Scientist: The starting design is a nanobody against a plasmid stabilization protein.

The target sequence is MMAKTLIYQIKAEQDVEQAIDYYREKSKVLGNKFYHELMKSYGNISDHPAIGSNRFAYELNIPNLKTWALTDFPYIIFYIEKAEYIHIYRVLHSSRQIPSWMFES

The nanobody sequence is QVQLQESGGGLVQAGGSLRLSCAASGSVSSSDPMTWYRQAPGKQREWVATMSPKYGIVYASSVEGRFTLSRDNAKNTVYLQMNSLKPEDTAVYYCNLYARRASYWGQGTQVTVSS

Numbering each chain sequentially, not by an antibody scheme, how does the binder sit?

Colleague: The structures and binding outcomes here are all predictions, with no measurements behind them. The binder's CDR3 runs along the target's N-terminal strand, with Arg101 and Ser103 forming backbone hydrogen bonds to target Tyr8 and Leu6. CDR2 lies against the target's helices, near Ile20, Arg24 and Tyr35. In the framework, Tyr37 and Trp47 rest on target Met39, Gln39 and Arg45 engage target Asp47, and Trp105 packs against target Ala3 and Ser46.

Scientist: Does isoleucine in place of the binder's Tyr55 improve binding, or is it a liability?

Colleague: It's a predicted liability. Tyr55 lies against target Ile20 and Arg24, whereas the variant has no reliable pose. A short, branched side chain may cover that surface less well than a flat ring. The starting design remains the incumbent, our best so far.

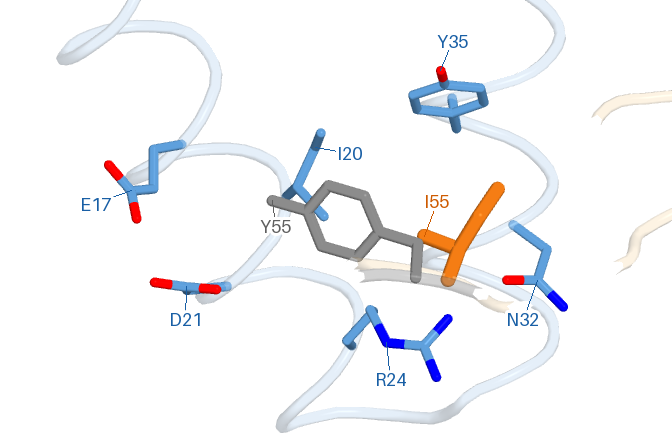
Isoleucine (orange) in place of binder Tyr55 (gray), with target residues including Ile20, Asp21 and Arg24 in blue. Here and below, any dashes link polar atoms that lie close in one sampled model; the discussion ignores those that don't recur across predictions.

Scientist: What is the effect on affinity of histidine in place of Tyr98 with threonine in place of Ser103, both in CDR3?

Colleague: Strongly negative, by prediction. Tyr98 packs against target Tyr8 and hydrogen bonds to target Glu13, while Ser103 pairs with target Leu6. Histidine may be too short to reach the glutamate, but the pose is uncertain and neither mutation can be singled out.

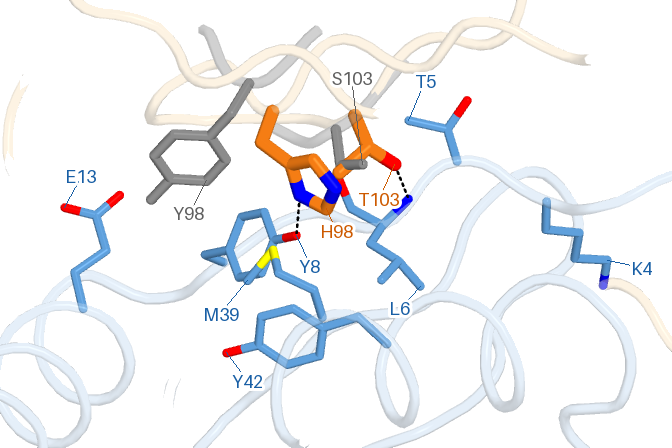
Histidine at 98 and threonine at 103, with target Leu6, Tyr8 and Glu13.

Scientist: Is binding preserved with glycine in place of Tyr98 and alanine in place of Ser103?

Colleague: No, it's predicted to fall sharply, and no dependable pose emerges. Glycine removes the side chain that meets target Tyr8 and Glu13, and alanine removes a hydroxyl beside the target's strand. Either loss could contribute.

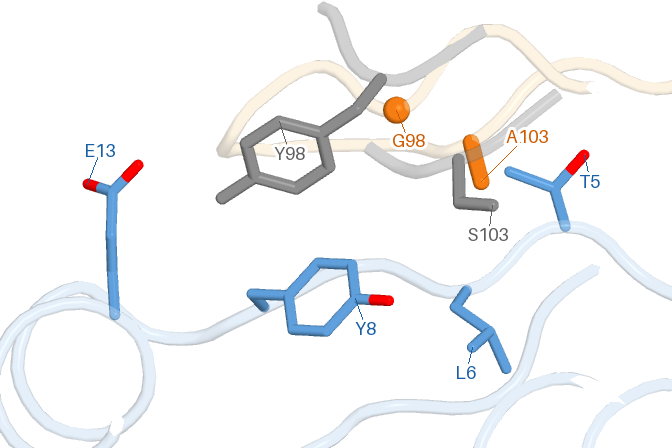
Glycine at 98 and alanine at 103, laid onto the earlier design's pose, with target Leu6, Tyr8 and Glu13.

Scientist: Which direction does binding move with arginine in place of CDR2's Thr50 and tyrosine in place of Ser103?

Colleague: Steeply downward, in the prediction. Thr50 rests on target Tyr35, and Ser103 on target Leu6 and Tyr8. Both replacements are much bulkier, so crowding is plausible, though the placement is too uncertain to show it.

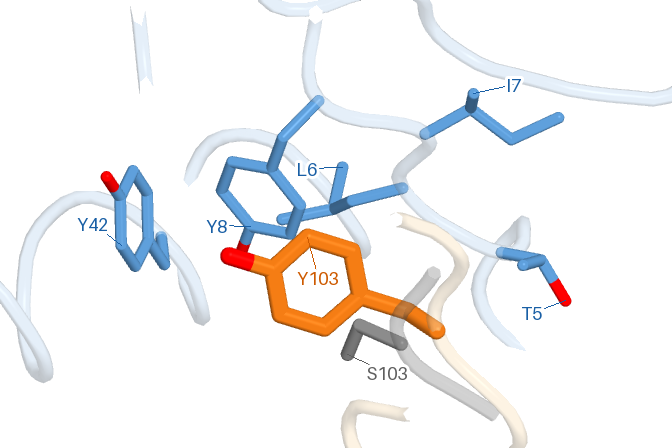
Tyrosine at 103, laid onto the earlier design's pose, with target Leu6, Tyr8 and Tyr42.

Scientist: Do lysine in place of Tyr55 and proline in place of Arg101 help or hurt?

Colleague: They're predicted to hurt badly, leaving no convincing pose. Arg101 pairs its backbone with target Tyr8 and packs against that residue, Ile10 and Glu13. Proline lacks a backbone NH and tends to disrupt strand pairing, but the ring at binder position 55 goes too, so the cause is unresolved.

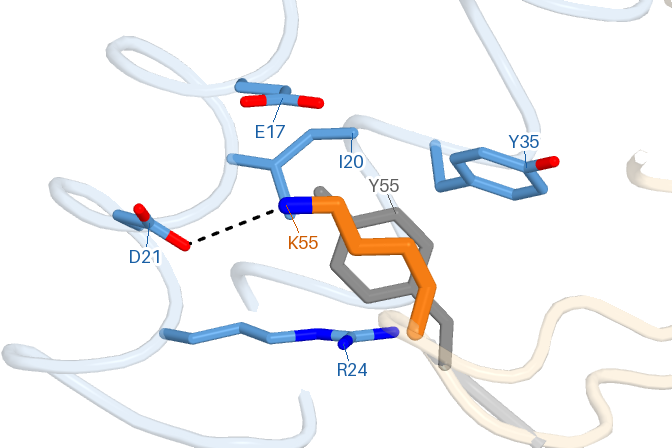
Lysine in place of Tyr55, with target Glu17, Ile20, Asp21 and Arg24.

Scientist: What is the effect of alanine in place of Ser103 on its own?

Colleague: Negative, as modelled, though less so than with glycine at 98. Alanine could still make serine's backbone bond to target Leu6, yet the pose becomes unreliable. That suggests the side chain matters here too.

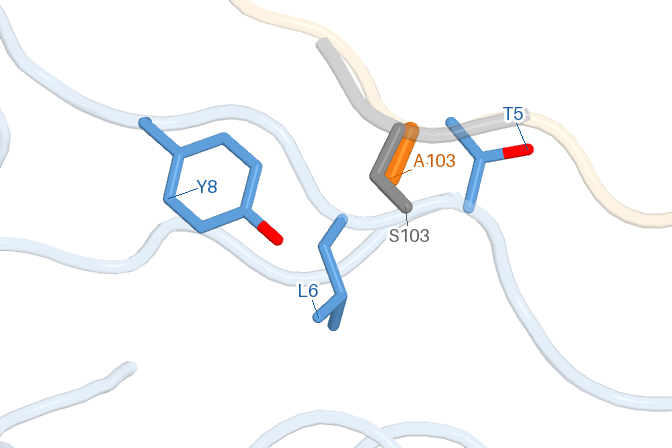
Alanine in place of Ser103, with target Thr5, Leu6 and Tyr8.

Scientist: Is binding preserved with isoleucine in place of Arg101?

Colleague: No, predicted binding is greatly reduced, with no trustworthy placement. Isoleucine generally suits strands, but lacks arginine's reach and charge, which probably matter beside target Tyr8, Ile10 and the acidic Glu13.

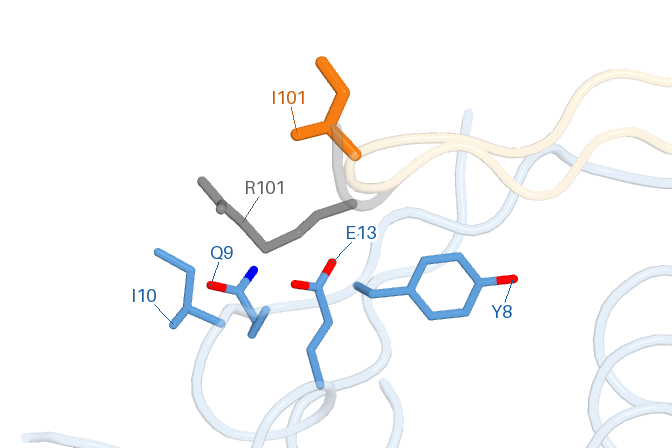
Isoleucine in place of Arg101, with target Tyr8, Ile10 and Glu13.

Scientist: Which way does binding move with threonine in place of both Ala102 and Ser103?

Colleague: Sharply upward, by prediction, and this variant becomes the incumbent. Binder position 102 only grazes the target's strand, before and after. Thr103 no longer packs on target Tyr8, but keeps the pairing and packing with Leu6 and adds hydrogen bonds to target Thr5 and the Leu6 backbone. Threonine favors an extended backbone, so the pair may steady CDR3 as a strand. Neither is tried alone, so the credit belongs to the pair.

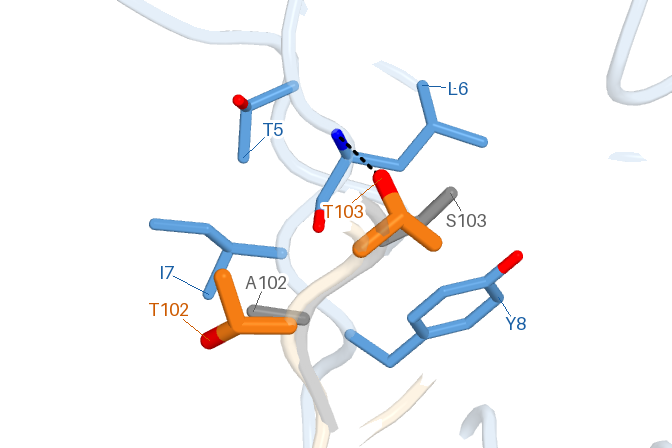
Threonines in place of Ala102 and Ser103, with target Thr5, Leu6, Ile7 and Tyr8.

Scientist: On that incumbent, do serine in place of CDR1's Thr35 and arginine in place of Tyr55 improve binding, or are they a liability?

Colleague: A liability, as computed. The incumbent's Tyr55 packs on target Ile20, Arg24 and Tyr35 and hydrogen bonds to Asp21. Arginine forms salt bridges with target Glu17 and Asp21 but gives up Arg24. Ser35 loses threonine's contact with target Met39, binder Tyr37 stops packing there too, and binder Val58 leaves target Asn32. The salt bridges apparently don't repay the lost packing.

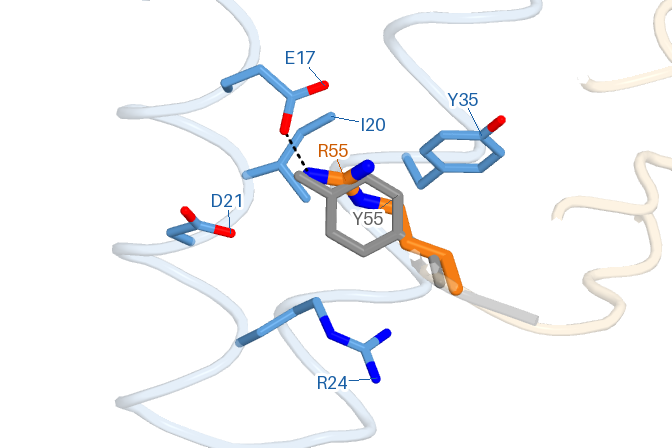
Arginine in place of Tyr55, with target Glu17, Ile20, Asp21 and Tyr35.

Scientist: What is the effect of valine in place of Thr35 with leucine in place of Thr103?

Colleague: Strongly negative in the prediction, with the pose left in doubt. Each swaps a hydroxyl-bearing side chain for a nonpolar one, beside target Met39 and Leu6 respectively. Leucine cannot make threonine's side-chain bond to the Leu6 backbone, though valine may also contribute.

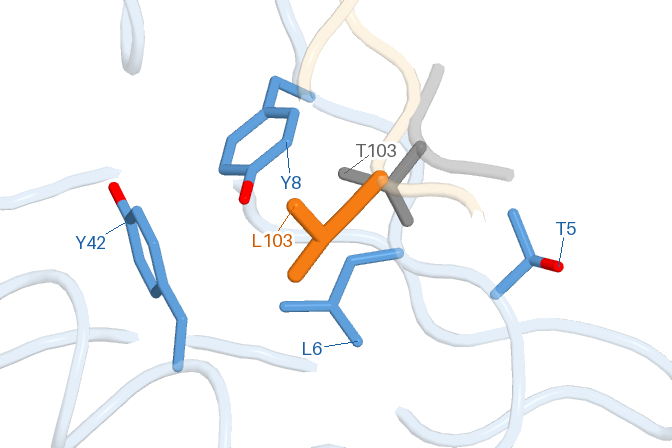
Leucine in place of Thr103, with target Thr5, Leu6, Tyr8 and Tyr42.

Scientist: Is binding preserved with arginine in place of Lys54 and threonine in place of Val58, both in CDR2?

Colleague: No, it's predicted to drop a long way. Arg54 keeps lysine's salt bridge to target Asp21 and adds one to Glu17. But where Val58 packs on target Asn32 and Tyr35, threonine merely brushes Asn32. Elsewhere, binder Thr35 loses target Met39, Trp47 loses target Tyr35, and Tyr55 loses its bond to target Asp21. Again, extra charge pairing seems a poor trade for packing.

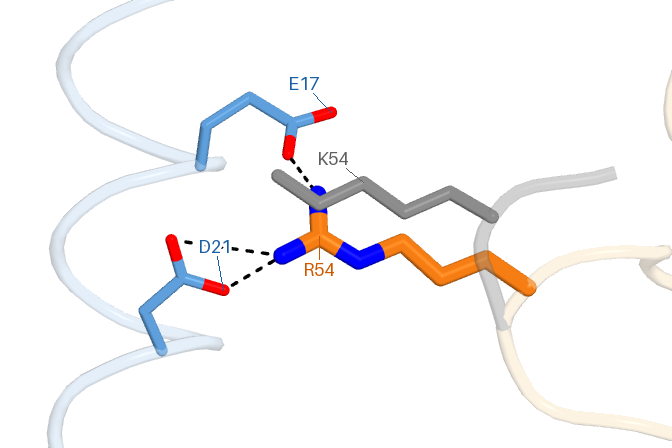
Arginine in place of Lys54, with target Glu17 and Asp21.

Scientist: Where does binding go with leucine in place of Tyr55 and tyrosine in place of Arg101?

Colleague: Far downward, as modelled, and the pose can't be trusted. Leucine lacks the ring and hydroxyl that meet target Arg24 and Asp21, and tyrosine brings no positive charge to target Glu13. Their separate costs are unknown.

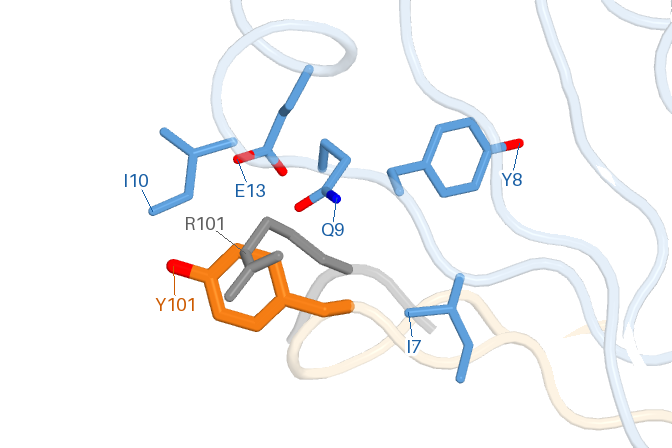
Tyrosine in place of Arg101, laid onto the earlier design's pose, with target Tyr8, Ile10 and Glu13.

Scientist: Does lysine in place of Arg101 help, or is it a liability?

Colleague: It's a large predicted liability, with no settled pose, so charge alone isn't enough. The incumbent's arginine packs on target Tyr8, Ile10 and Glu13 and bonds to the Tyr8 backbone through both its main chain and side chain. Its flat guanidinium group may offer a geometry that lysine cannot copy.

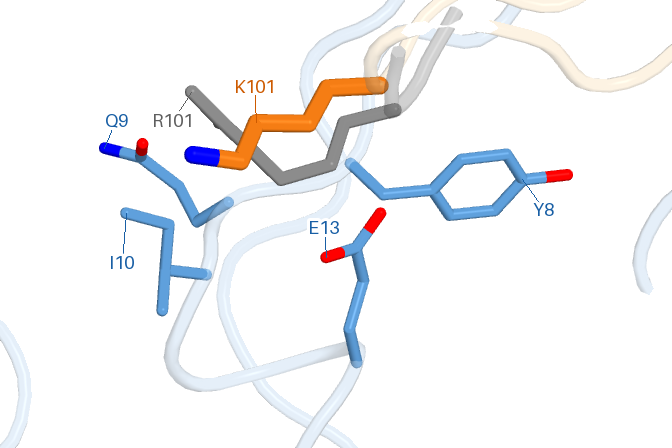
Lysine in place of Arg101, with target Tyr8, Ile10 and Glu13.

Scientist: What is the effect of tryptophan in place of Tyr98 with phenylalanine in place of Arg101?

Colleague: The computed effect is strongly negative, and the placement is uncertain. Both rings could in principle pack on target Tyr8, but the variant gives up the hydroxyl that bonds to target Glu13 and the guanidinium that bonds to the Tyr8 backbone. More aromatic surface doesn't seem to compensate.

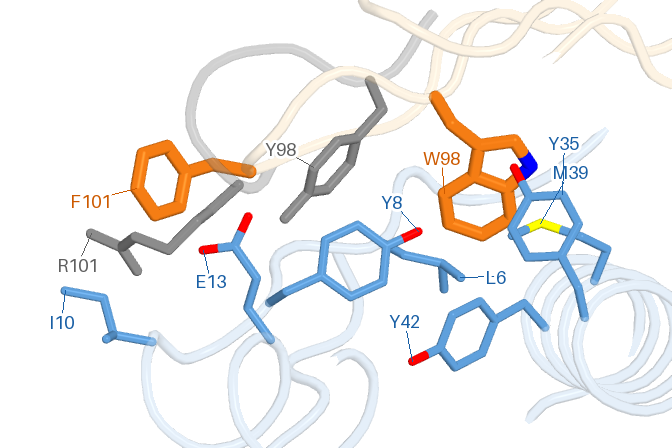
Tryptophan at 98 and phenylalanine at 101, with target Tyr8, Ile10 and Glu13.

Scientist: Is binding preserved with histidine in place of Val58?

Colleague: Preserved and improved, by prediction, making this the new incumbent. Histidine keeps valine's packing on target Asn32 and Tyr35 and also reaches target His36, packing against it and forming a hydrogen bond. That added reach probably explains the gain. The rest of the binder adjusts: Trp47 picks up target Lys40, Arg45 trades its salt bridge to target Asp47 for a backbone hydrogen bond, and Thr35 and Tyr37 stop packing on target Met39.

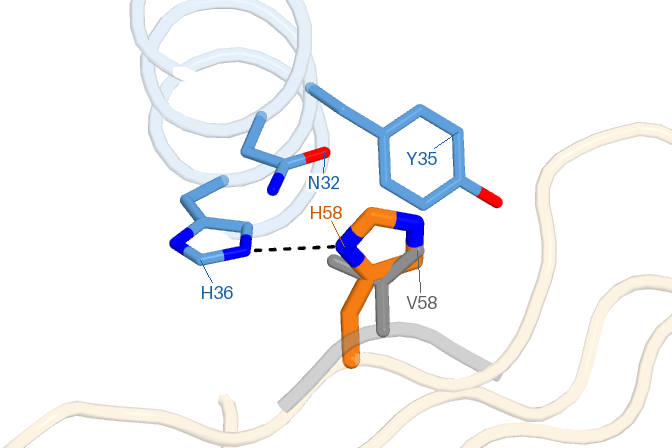
Histidine in place of Val58, with target Asn32, Tyr35 and His36.

Scientist: From there, which direction does binding move with asparagine in place of Tyr55?

Colleague: Steeply downward, in the prediction. Asparagine hydrogen bonds to target Arg24 and still touches target Tyr35, but loses tyrosine's packing on Ile20 and Arg24. This patch appears to need broad coverage more than a polar partner.

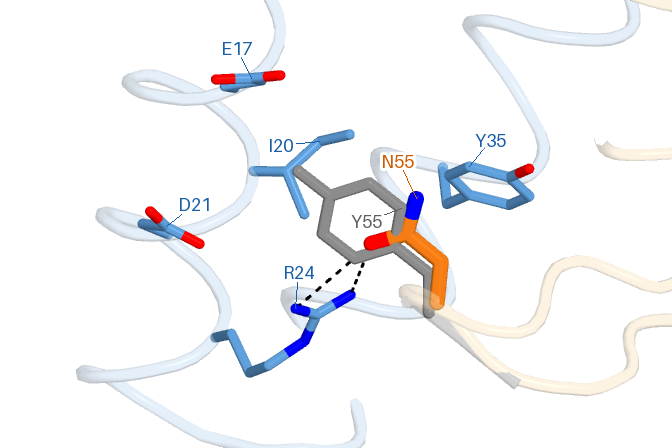
Asparagine in place of Tyr55, with target Ile20, Arg24 and Tyr35.

Scientist: Does phenylalanine in place of Tyr98 improve binding, or is it a liability?

Colleague: It's predicted to be a severe liability. The ring still packs on target Tyr8, but the hydrogen bond to target Glu13 is gone. Since only the hydroxyl differs, that bond looks important.

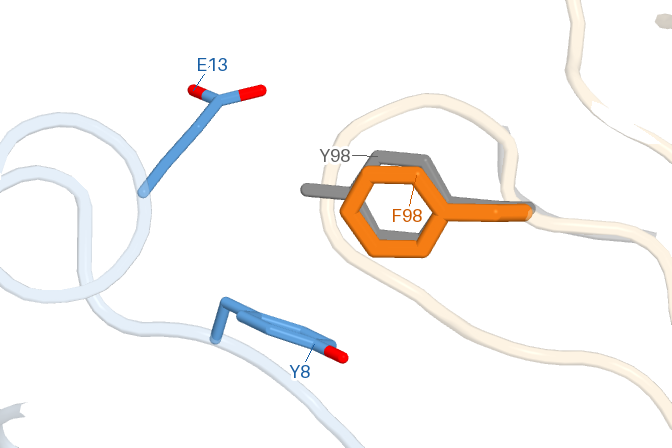
Phenylalanine in place of Tyr98, with target Tyr8 and Glu13.

Scientist: Which design is best overall?

Colleague: The one carrying His58, Thr102 and Thr103. It's predicted to bind far better than the start, with a confidently modelled interface.

Its sequence is QVQLQESGGGLVQAGGSLRLSCAASGSVSSSDPMTWYRQAPGKQREWVATMSPKYGIHYASSVEGRFTLSRDNAKNTVYLQMNSLKPEDTAVYYCNLYARRTTYWGQGTQVTVSS

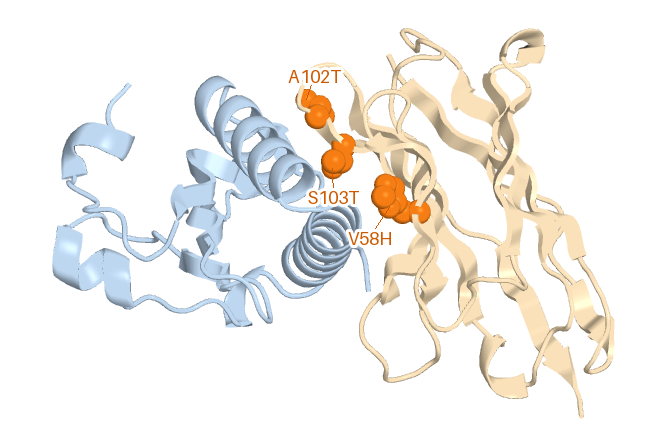
The whole final complex, with the target pale blue, the binder pale orange and the side chains that differ from the start as orange spheres.

Scientist: So what does this target want from a binder?

Colleague: The predictions favor a CDR3 paired with the target's strand from Thr5 to Tyr8. That means threonines together at binder positions 102 and 103, arginine at 101, and tyrosine at 98 with its hydroxyl on target Glu13. Against the helices, they favor tyrosine at 55 to cover target Ile20, Arg24 and Tyr35, and histidine at 58 to reach target His36. Framework residues Tyr37, Gln39, Arg45, Trp47 and Trp105 complete the interface, though none is varied here.

They argue against removing the hydroxyls at binder positions 98 and 103, giving up the ring at 55, or replacing Arg101, even with lysine. Bulky residues at 103 and extra salt bridges bought at the cost of packing also look unfavorable, though that evidence comes only from paired mutations.